Designing a minibinder against a Pontibacter cupredoxin domain

The target is a cupredoxin domain-containing protein from Pontibacter, possibly represented here by just one domain. Its binding site is a patch of loops, approached by a helical minibinder of 72 residues. All structures and outcomes described here are computed predictions, and none has been measured.

Target sequence: MKNTLLLLCCLTLLNGLLPSFGSSSLGSHRVEIVQMRFQPAELSVKKGDTVVFVNKDVVTHNVTEESGKSWKSPALASGESWIVVVSRTSDYYCSFHPMMKGKILIE

Starting binder sequence: DDEDVEALRRAVSRLLRRAFRAAERNKNPRIRANYRRDLERIRRLVRNKRFRPYEYRDLIRYLPILYRNIVQ

Modelled complex:
């Protein structure tokens, strides 16, 4: 009798110790490079989300974080994509076309 | 017909020449080289392949966008 009650308490405690953690798993977001612009030009994400850049222009682009300390994609030919994990609010641009700017905001 | 395609091709050529002239006026040598490379690629695509009419029309819409980027 006592051993059965202890097993039930352990199962209850174990269930209580394993709450659902899946509510804020990885997010993935898409930015298209099109018509000489980043679309959307401003994107809000959670820390640790991924952003996929897809070049839909006929010309080559890249994605360069402005501080120079975080990330820079390779040259992306038409149709190519690149993925980055974002950990902080970032301003970025195309280093081939510096008037092309974008922003990723951490919520 | 072929005359319509040739008119579209000539329009693309005019837009390319305009964009090349604008790129050459850019005073930053690196930016000038980037735009020249872009325009040379487009020119090669047009010269190396016979486009469908809609492909020429797409370039006719795109090249003014590129031009505005060059002259900003």
């Amino acid at each position: 009798m006592k051993n059965t009650l202890l097993l039930l308490c352990c199962l209850t405690l174990l269930n209580g110790l394993l709450p659902s953690f899946g509510s804020s798993s990885l997010g993935s977001h898409r930015v298209e490079i099109v018509q000489m612009r980043f679309q959307p030009a401003e994107l809000s994400v959670k820390k640790g989300d991924t952003v996929v850049f897809v070049n839909k222009d006929v010309v080559t682009h890249n994605v360069t974080e402005e501080s120079g300390k975080s990330w820079k994609s390779p040259a992306l030919a038409s149709g190519e994509s690149w993925i980055v994990v974002v950990s902080r609010t970032s301003d970025y641009y195309c280093s081939f076309h510096p008037m092309m700017k974008g922003k990723i905001l951490i919520e | 017909d072929d005359e319509d395609v040739e008119a579209l091709r000539r329009a693309v050529s005019r837009l390319l020449r305009r964009a090349f002239r604008a790129a050459e006026r850019n005073k930053n040598p690196r930016i000038r080289a980037n735009y020249r490379r872009d325009l040379e690629r487009i020119r090669r695509l047009v010269r190396n392949k016979r486009f469908r009419p809609y492909e020429y029309r797409d370039l006719i819409r795109y090249l003014p966008i590129l031009y505005r980027n060059i002259v900003q």

The target's loops present Q35 and M36, the stretch D57 to T60, and the stretch S95 to M99. From the starting binder's second helix, R30 and N34 hydrogen-bond to the backbone of target S95 and F96, respectively. Binder I31 rests on target P98, Y35 and D38 engage H97, and I42 covers V58 and V59. From the third helix, Y62, I65, L66 and N69 surround target M36. Each trial alters the running best, initially this design, and is compared with it.

With Y35Q+R37W+L66M+N69Y introduced, the predicted affinity of the binder for the target falls sharply. The variant has no reliable pose, so its contacts cannot be read. Removing the Y35 ring from target H97 may contribute, as may disturbing the binder side chains around target M36.

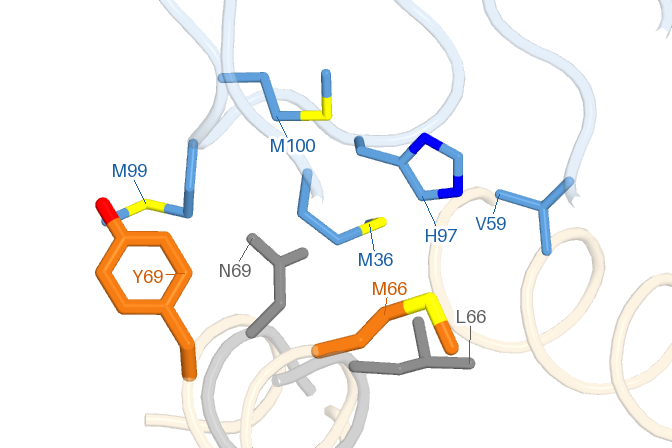
N69Y and L66M laid onto the earlier pose near target M36, H97 and M99, with old side chains gray, new ones orange and target residues blue. Each close-up shows one of several predicted models, with close polar atoms joined by dashes; the text counts only contacts that most of the models share.

With P29G+I31D+Y62F+N69Y, the predicted affinity rises. Binder Y69 hydrogen-bonds to the backbone of target M36 and reaches M99 and M100, while Q72 also settles on M99. Binder F62 gives up the tyrosine's hydrogen bond to target D57 but adds V59 to its contacts. Broader nonpolar coverage probably outweighs the loosened contact between binder position 31 and target P98; G29, like the proline, makes no lasting contact. This variant becomes the running best.

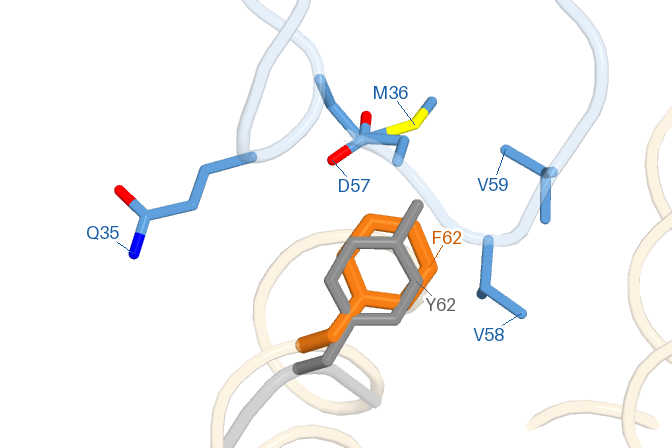
Y62F beside target Q35, M36, D57, V58 and V59.

With L59M+I65D+Y69F+Q72V, the binder is expected to bind much less tightly. Binder D65 only grazes target Q35 and M36, where isoleucine fitted closely, and a carboxylate is a poor partner for methionine. Binder F69 keeps the ring contacts without the hydrogen bond, and V72 leaves target M99. Closer packing of binder M59 on target V58 apparently cannot compensate.

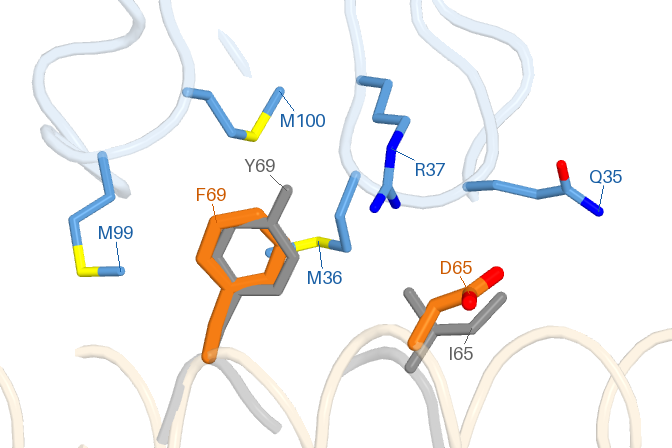
Y69F and I65D near target Q35, M36, M99 and M100.

Our calculations indicate that N34Y+I42L+L59S+F62T strongly disfavors complex formation. Binder T62 hydrogen-bonds to target D57 but no longer covers Q35, V58 or V59. Binder Y34 loses the backbone bond to target F96, L42 releases V59, and S59 lies against V58. The pose shifts and neighboring contacts break, suggesting that a polar bond cannot replace the ring's broad surface.

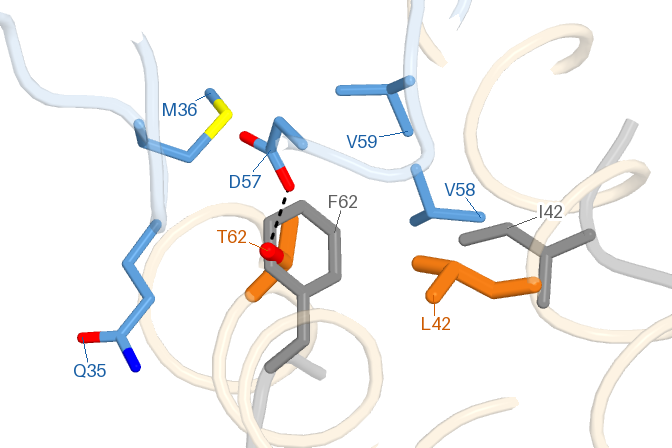
F62T and I42L beside target M36, D57, V58 and V59.

With E24R+R41I+Y54D introduced, the computed affinity increases. Binder position 41 trades a hydrogen bond to target T60 for light contact with V58, V59 and T60, while positions 24 and 54 stay clear of the target. Isoleucine may suit the two valines, but the contacts do not clearly explain the gain. All three changes are carried forward.

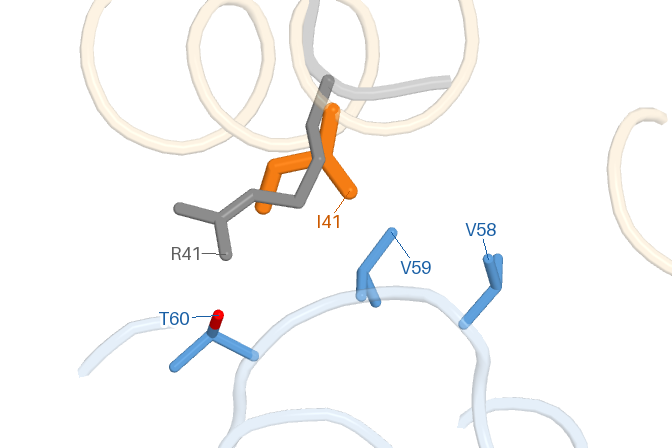
R41I next to target V58, V59 and T60.

With N34S+Y35R, the predicted affinity drops steeply. Binder S34 retains the backbone hydrogen bond to target F96 without packing against that residue, and R35 abandons H97. Binder L66 also loses its contact with target M36, and Y69 its bond there, so the second helix may help seat the third.

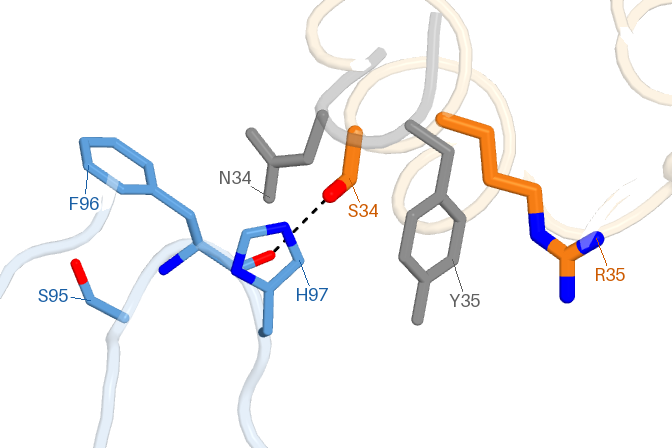
N34S and Y35R near target S95, F96 and H97.

With Y35T+L66I+Y69L, the binder is expected to bind far more weakly. Binder T35 and I66 lose target H97 and M36, respectively, and L69 keeps only its packing on M36. The pose moves, loosening binder I42 and F62 and bringing binder R68 onto target M36, near the like-charged target R37. The shorter or differently branched side chains seem unable to fill the site.

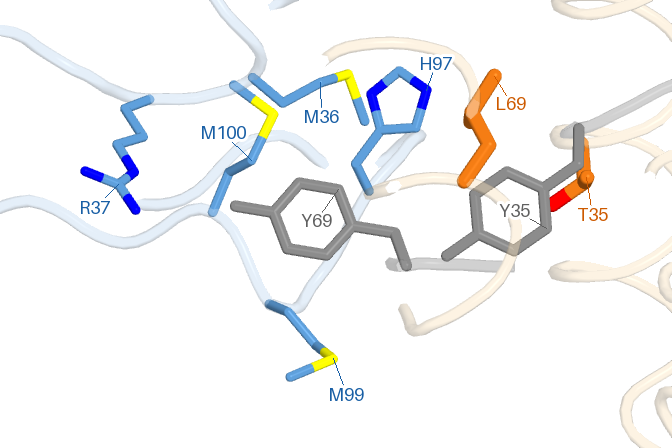
Y69L and Y35T near target M36, H97 and M99.

Our calculations indicate that I65M+Y69W disfavors complex formation. Both positions release target M36: binder M65 retains only Q35, and W69 lies on H97 and M99 instead. Binder Y35, F62 and L66 also lose contacts, suggesting that shape matters here as well as hydrophobicity.

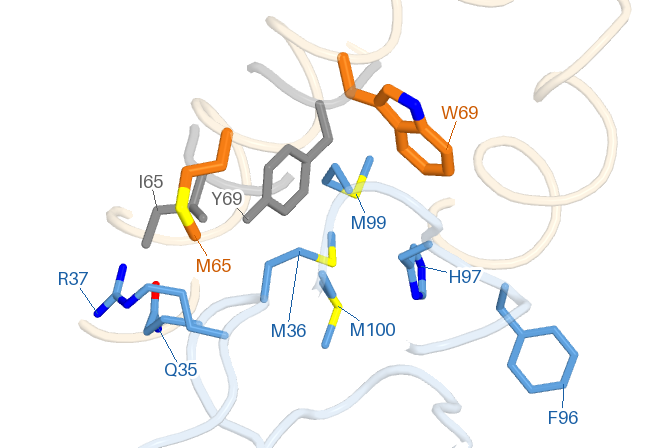
Y69W and I65M among target Q35, M36, H97 and M99.

With N34Q+Y35D+F62K+Q72H introduced, the modelled affinity falls sharply. No dependable pose emerges. Charges replace the binder rings that lay against target H97 and against M36, V58 and V59, a plausible cause, although the lengthened amide at binder position 34 could also matter.

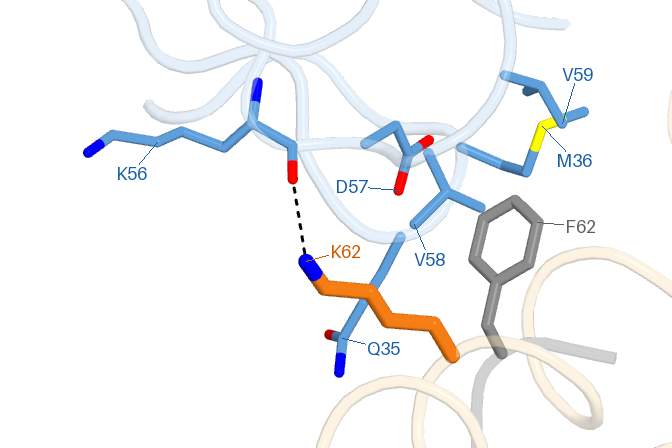
F62K near target M36, D57, V58 and V59.

With I65N+L66M+Q72Y, the predicted affinity declines greatly. Binder N65 hydrogen-bonds to target Q35 and still touches M36, as does M66, while Y72 packs on M99. Binder F62 gains a backbone bond to target Q35 but leaves V58. These contacts explain so large a loss poorly, though a polar amide beside target M36 may be costly.

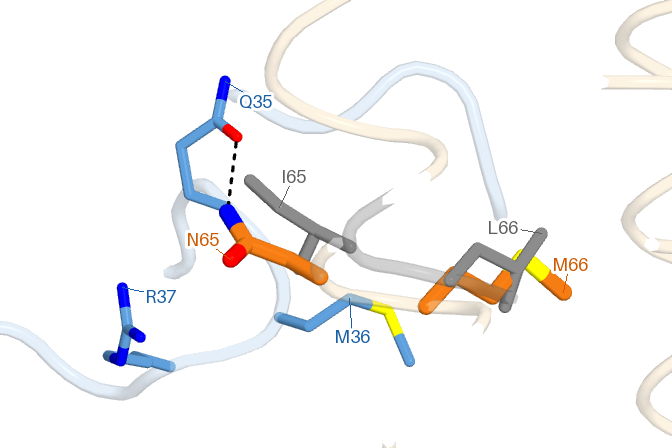
I65N and L66M beside target Q35, M36 and R37.

With N34L+I41V+L66F+Q72M, the binder is expected to bind less tightly. Binder L34 packs on target F96 but cannot reproduce the amide's hydrogen bond, and V41 falls out of contact. Binder F66 stays on target M36 and M72 meets M99, while Y69 redirects its bonding toward the H97 and M99 backbone. Binder F62 leaves target Q35, and the new contacts apparently fail to repay the losses.

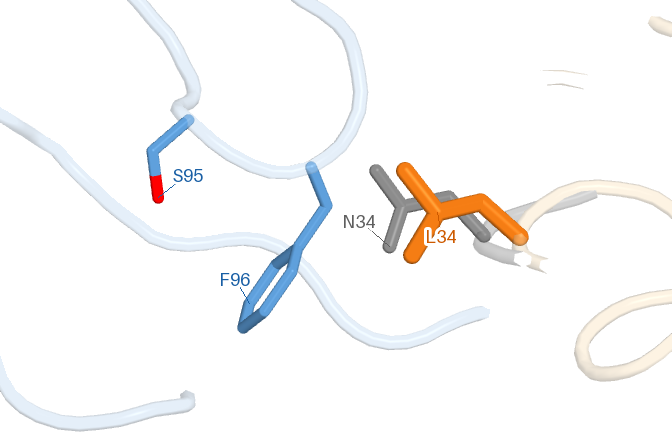
N34L beside target S95 and F96.

Our calculations indicate that I41M+L66F+Y69F+Q72R works against complex formation. Binder M41 meets target V59, F66 remains on M36, and R72 lies on M99. Binder F69 touches target M36 and M99 without a hydrogen bond. As in the previous trial, binder F62 releases target Q35, which hints that a ring at position 66 crowds its neighbor.

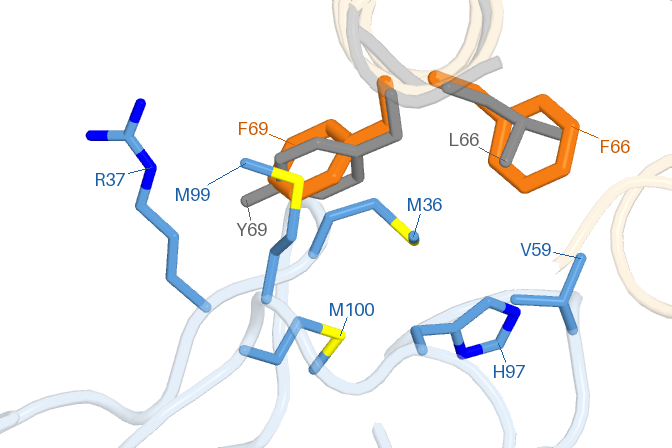
Y69F and L66F near target M36, V59 and M99.

With R30K+L45M+L59F introduced, the computed affinity decreases. Binder K30 brushes target S95, where arginine brushed P98, and both M45 and F59 pack on V58. Added bulk around this valine brings no net benefit, and the contacts leave the decline unexplained.

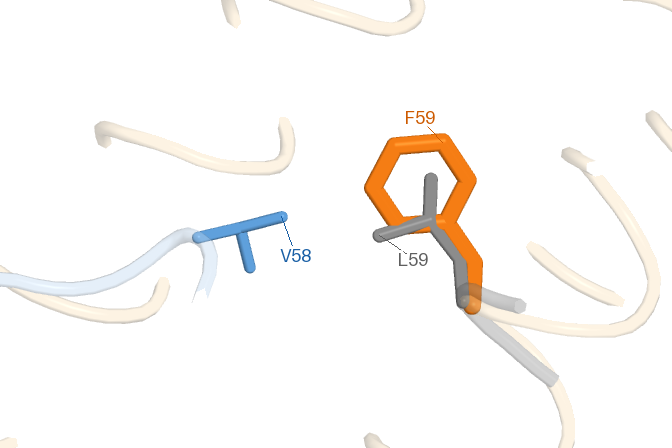
L59F against target V58.

With R30Q+I41V, the predicted affinity falls. Binder Q30 no longer reaches target P98, and V41 grazes only V58, losing V59 and T60. These contacts were faint already, so they offer only a tentative explanation, and the lost positive charge may also count.

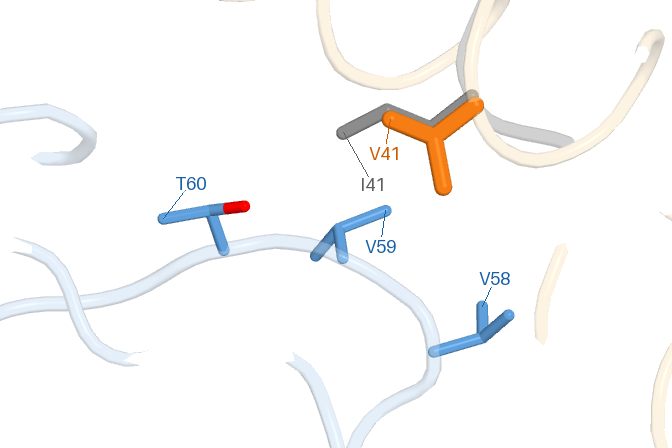
I41V near target V58, V59 and T60.

With Y35W+D38Y+F62W+Q72G, the binder is expected to bind much less tightly. Its position on the target becomes uncertain. Three central binder side chains grow at once, probably overfilling the interface, and the carboxylate that hydrogen-bonded to target H97 disappears.

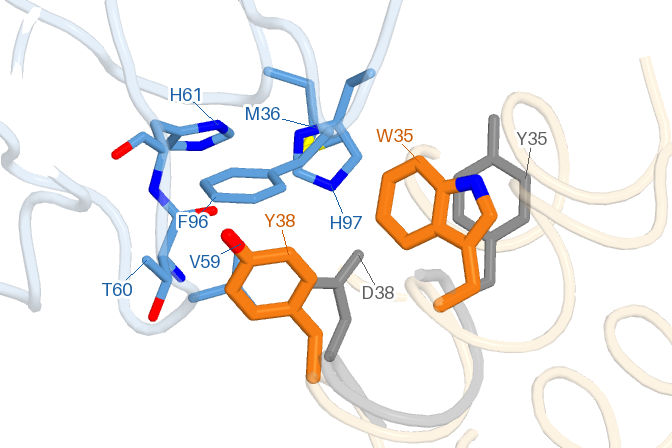
D38Y and Y35W laid onto the earlier pose near target V59, F96 and H97.

Our calculations indicate that D38L+Y69S strongly disfavors complex formation. Again the binder cannot be placed reliably. Leucine at position 38 cannot accept a hydrogen bond from target H97, and serine at 69 lacks the ring that covered target M36 and M100. Either loss could be responsible.

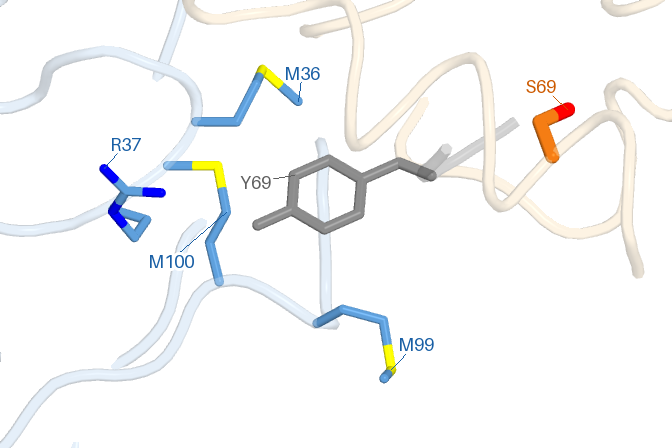
Y69S laid onto the earlier pose near target M36, M99 and M100.

With A7R+P64R introduced, the predicted affinity rises. Neither position, in the first and third helices respectively, touches the target steadily before or after. Binder L45 now packs on target V58, while Y69 loses its bond to the M36 backbone, so that bond appears dispensable. The gain may be indirect, through added charge or a more regular helix without proline. This variant becomes the running best.

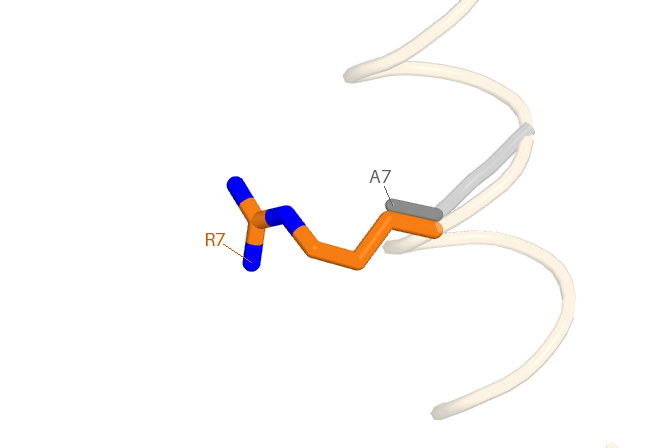
A7R, with no target residue close enough to be drawn.

With Y35E+R37Q+L45H+Y69V, the modelled affinity falls. Binder E35 loses target H97 and M99, Q37 loses F96, and V69 keeps M99 but not M36. Binder H45 stays on target V58, which I41 joins and F62 leaves. New bonds from the backbone of binder D58 and F62 to target Q35 seemingly cannot replace the two tyrosine rings.

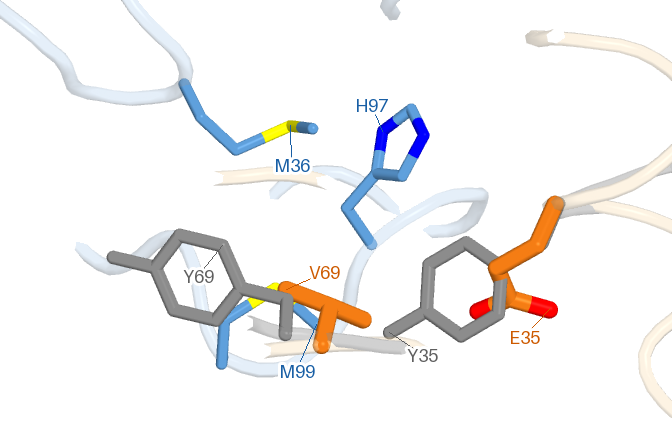
Y69V and Y35E near target M36, H97 and M99.

With L45K+N48R+Y56H, the binder is expected to bind far less tightly. Binder K45 only skims target V58, where leucine packed, and positions 48 and 56 remain out of contact. A charge suits valine poorly, but this small difference hardly accounts for the size of the loss.

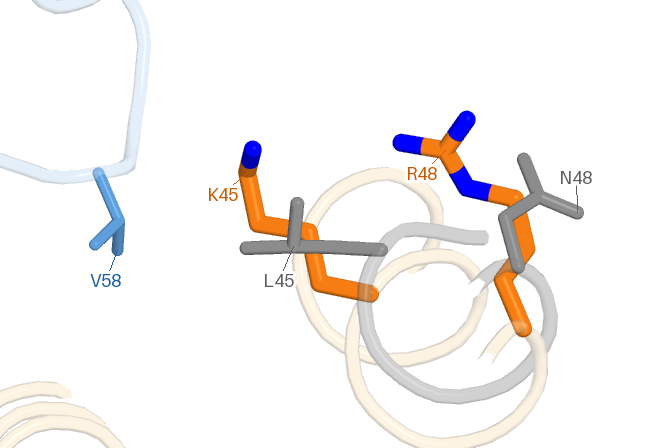
L45K and N48R, with target V58.

The best design overall is therefore the one produced by A7R+P64R. Relative to the start it carries A7R+E24R+P29G+I31D+R41I+Y54D+Y62F+P64R+N69Y, and it is predicted to bind far more tightly, with a confidently modelled interface.

Final binder sequence: DDEDVERLRRAVSRLLRRAFRAARRNKNGRDRANYRRDLEIIRRLVRNKRFRPDEYRDLIRFLRILYRYIVQ

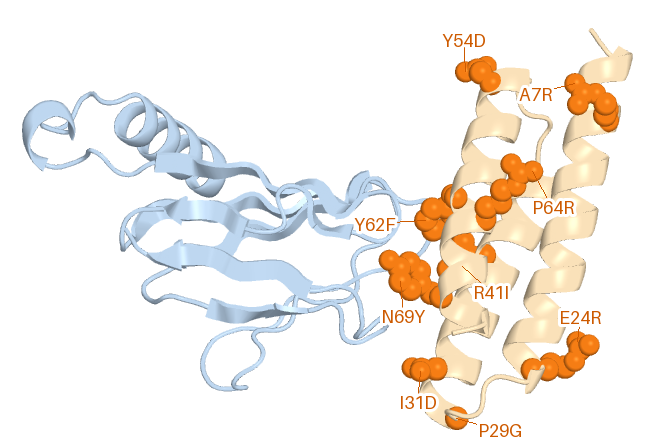
The final complex, with the target pale blue, the binder pale orange and side chains that differ from the start as orange spheres.

Because every trial combines changes, the preferences at individual positions remain inferences. The predictions favor a fitted nonpolar surface around target M36, built from binder F62, I65, L66 and Y69, with F62 extending to target V58 and V59 and Y69 to M99. Aliphatic side chains at binder positions 42 and 45 complete the cover of the valines. Against the target's F96 to M99 loop, they favor binder Y35 on H97 and M99, D38 hydrogen-bonded to H97, and N34 bonded to the F96 backbone, with binder R37 packed alongside F96.

The predictions argue against shrinking the binder's rings at 35, 62 and 69 or enlarging them to tryptophan, removing the carboxylate at 38, and placing polar or charged groups at 45, 62 or 65. Extra hydrogen bonds do not appear to make up for lost packing. The modelled gains keep the central side chains well fitted, and some come from positions that never contact the target.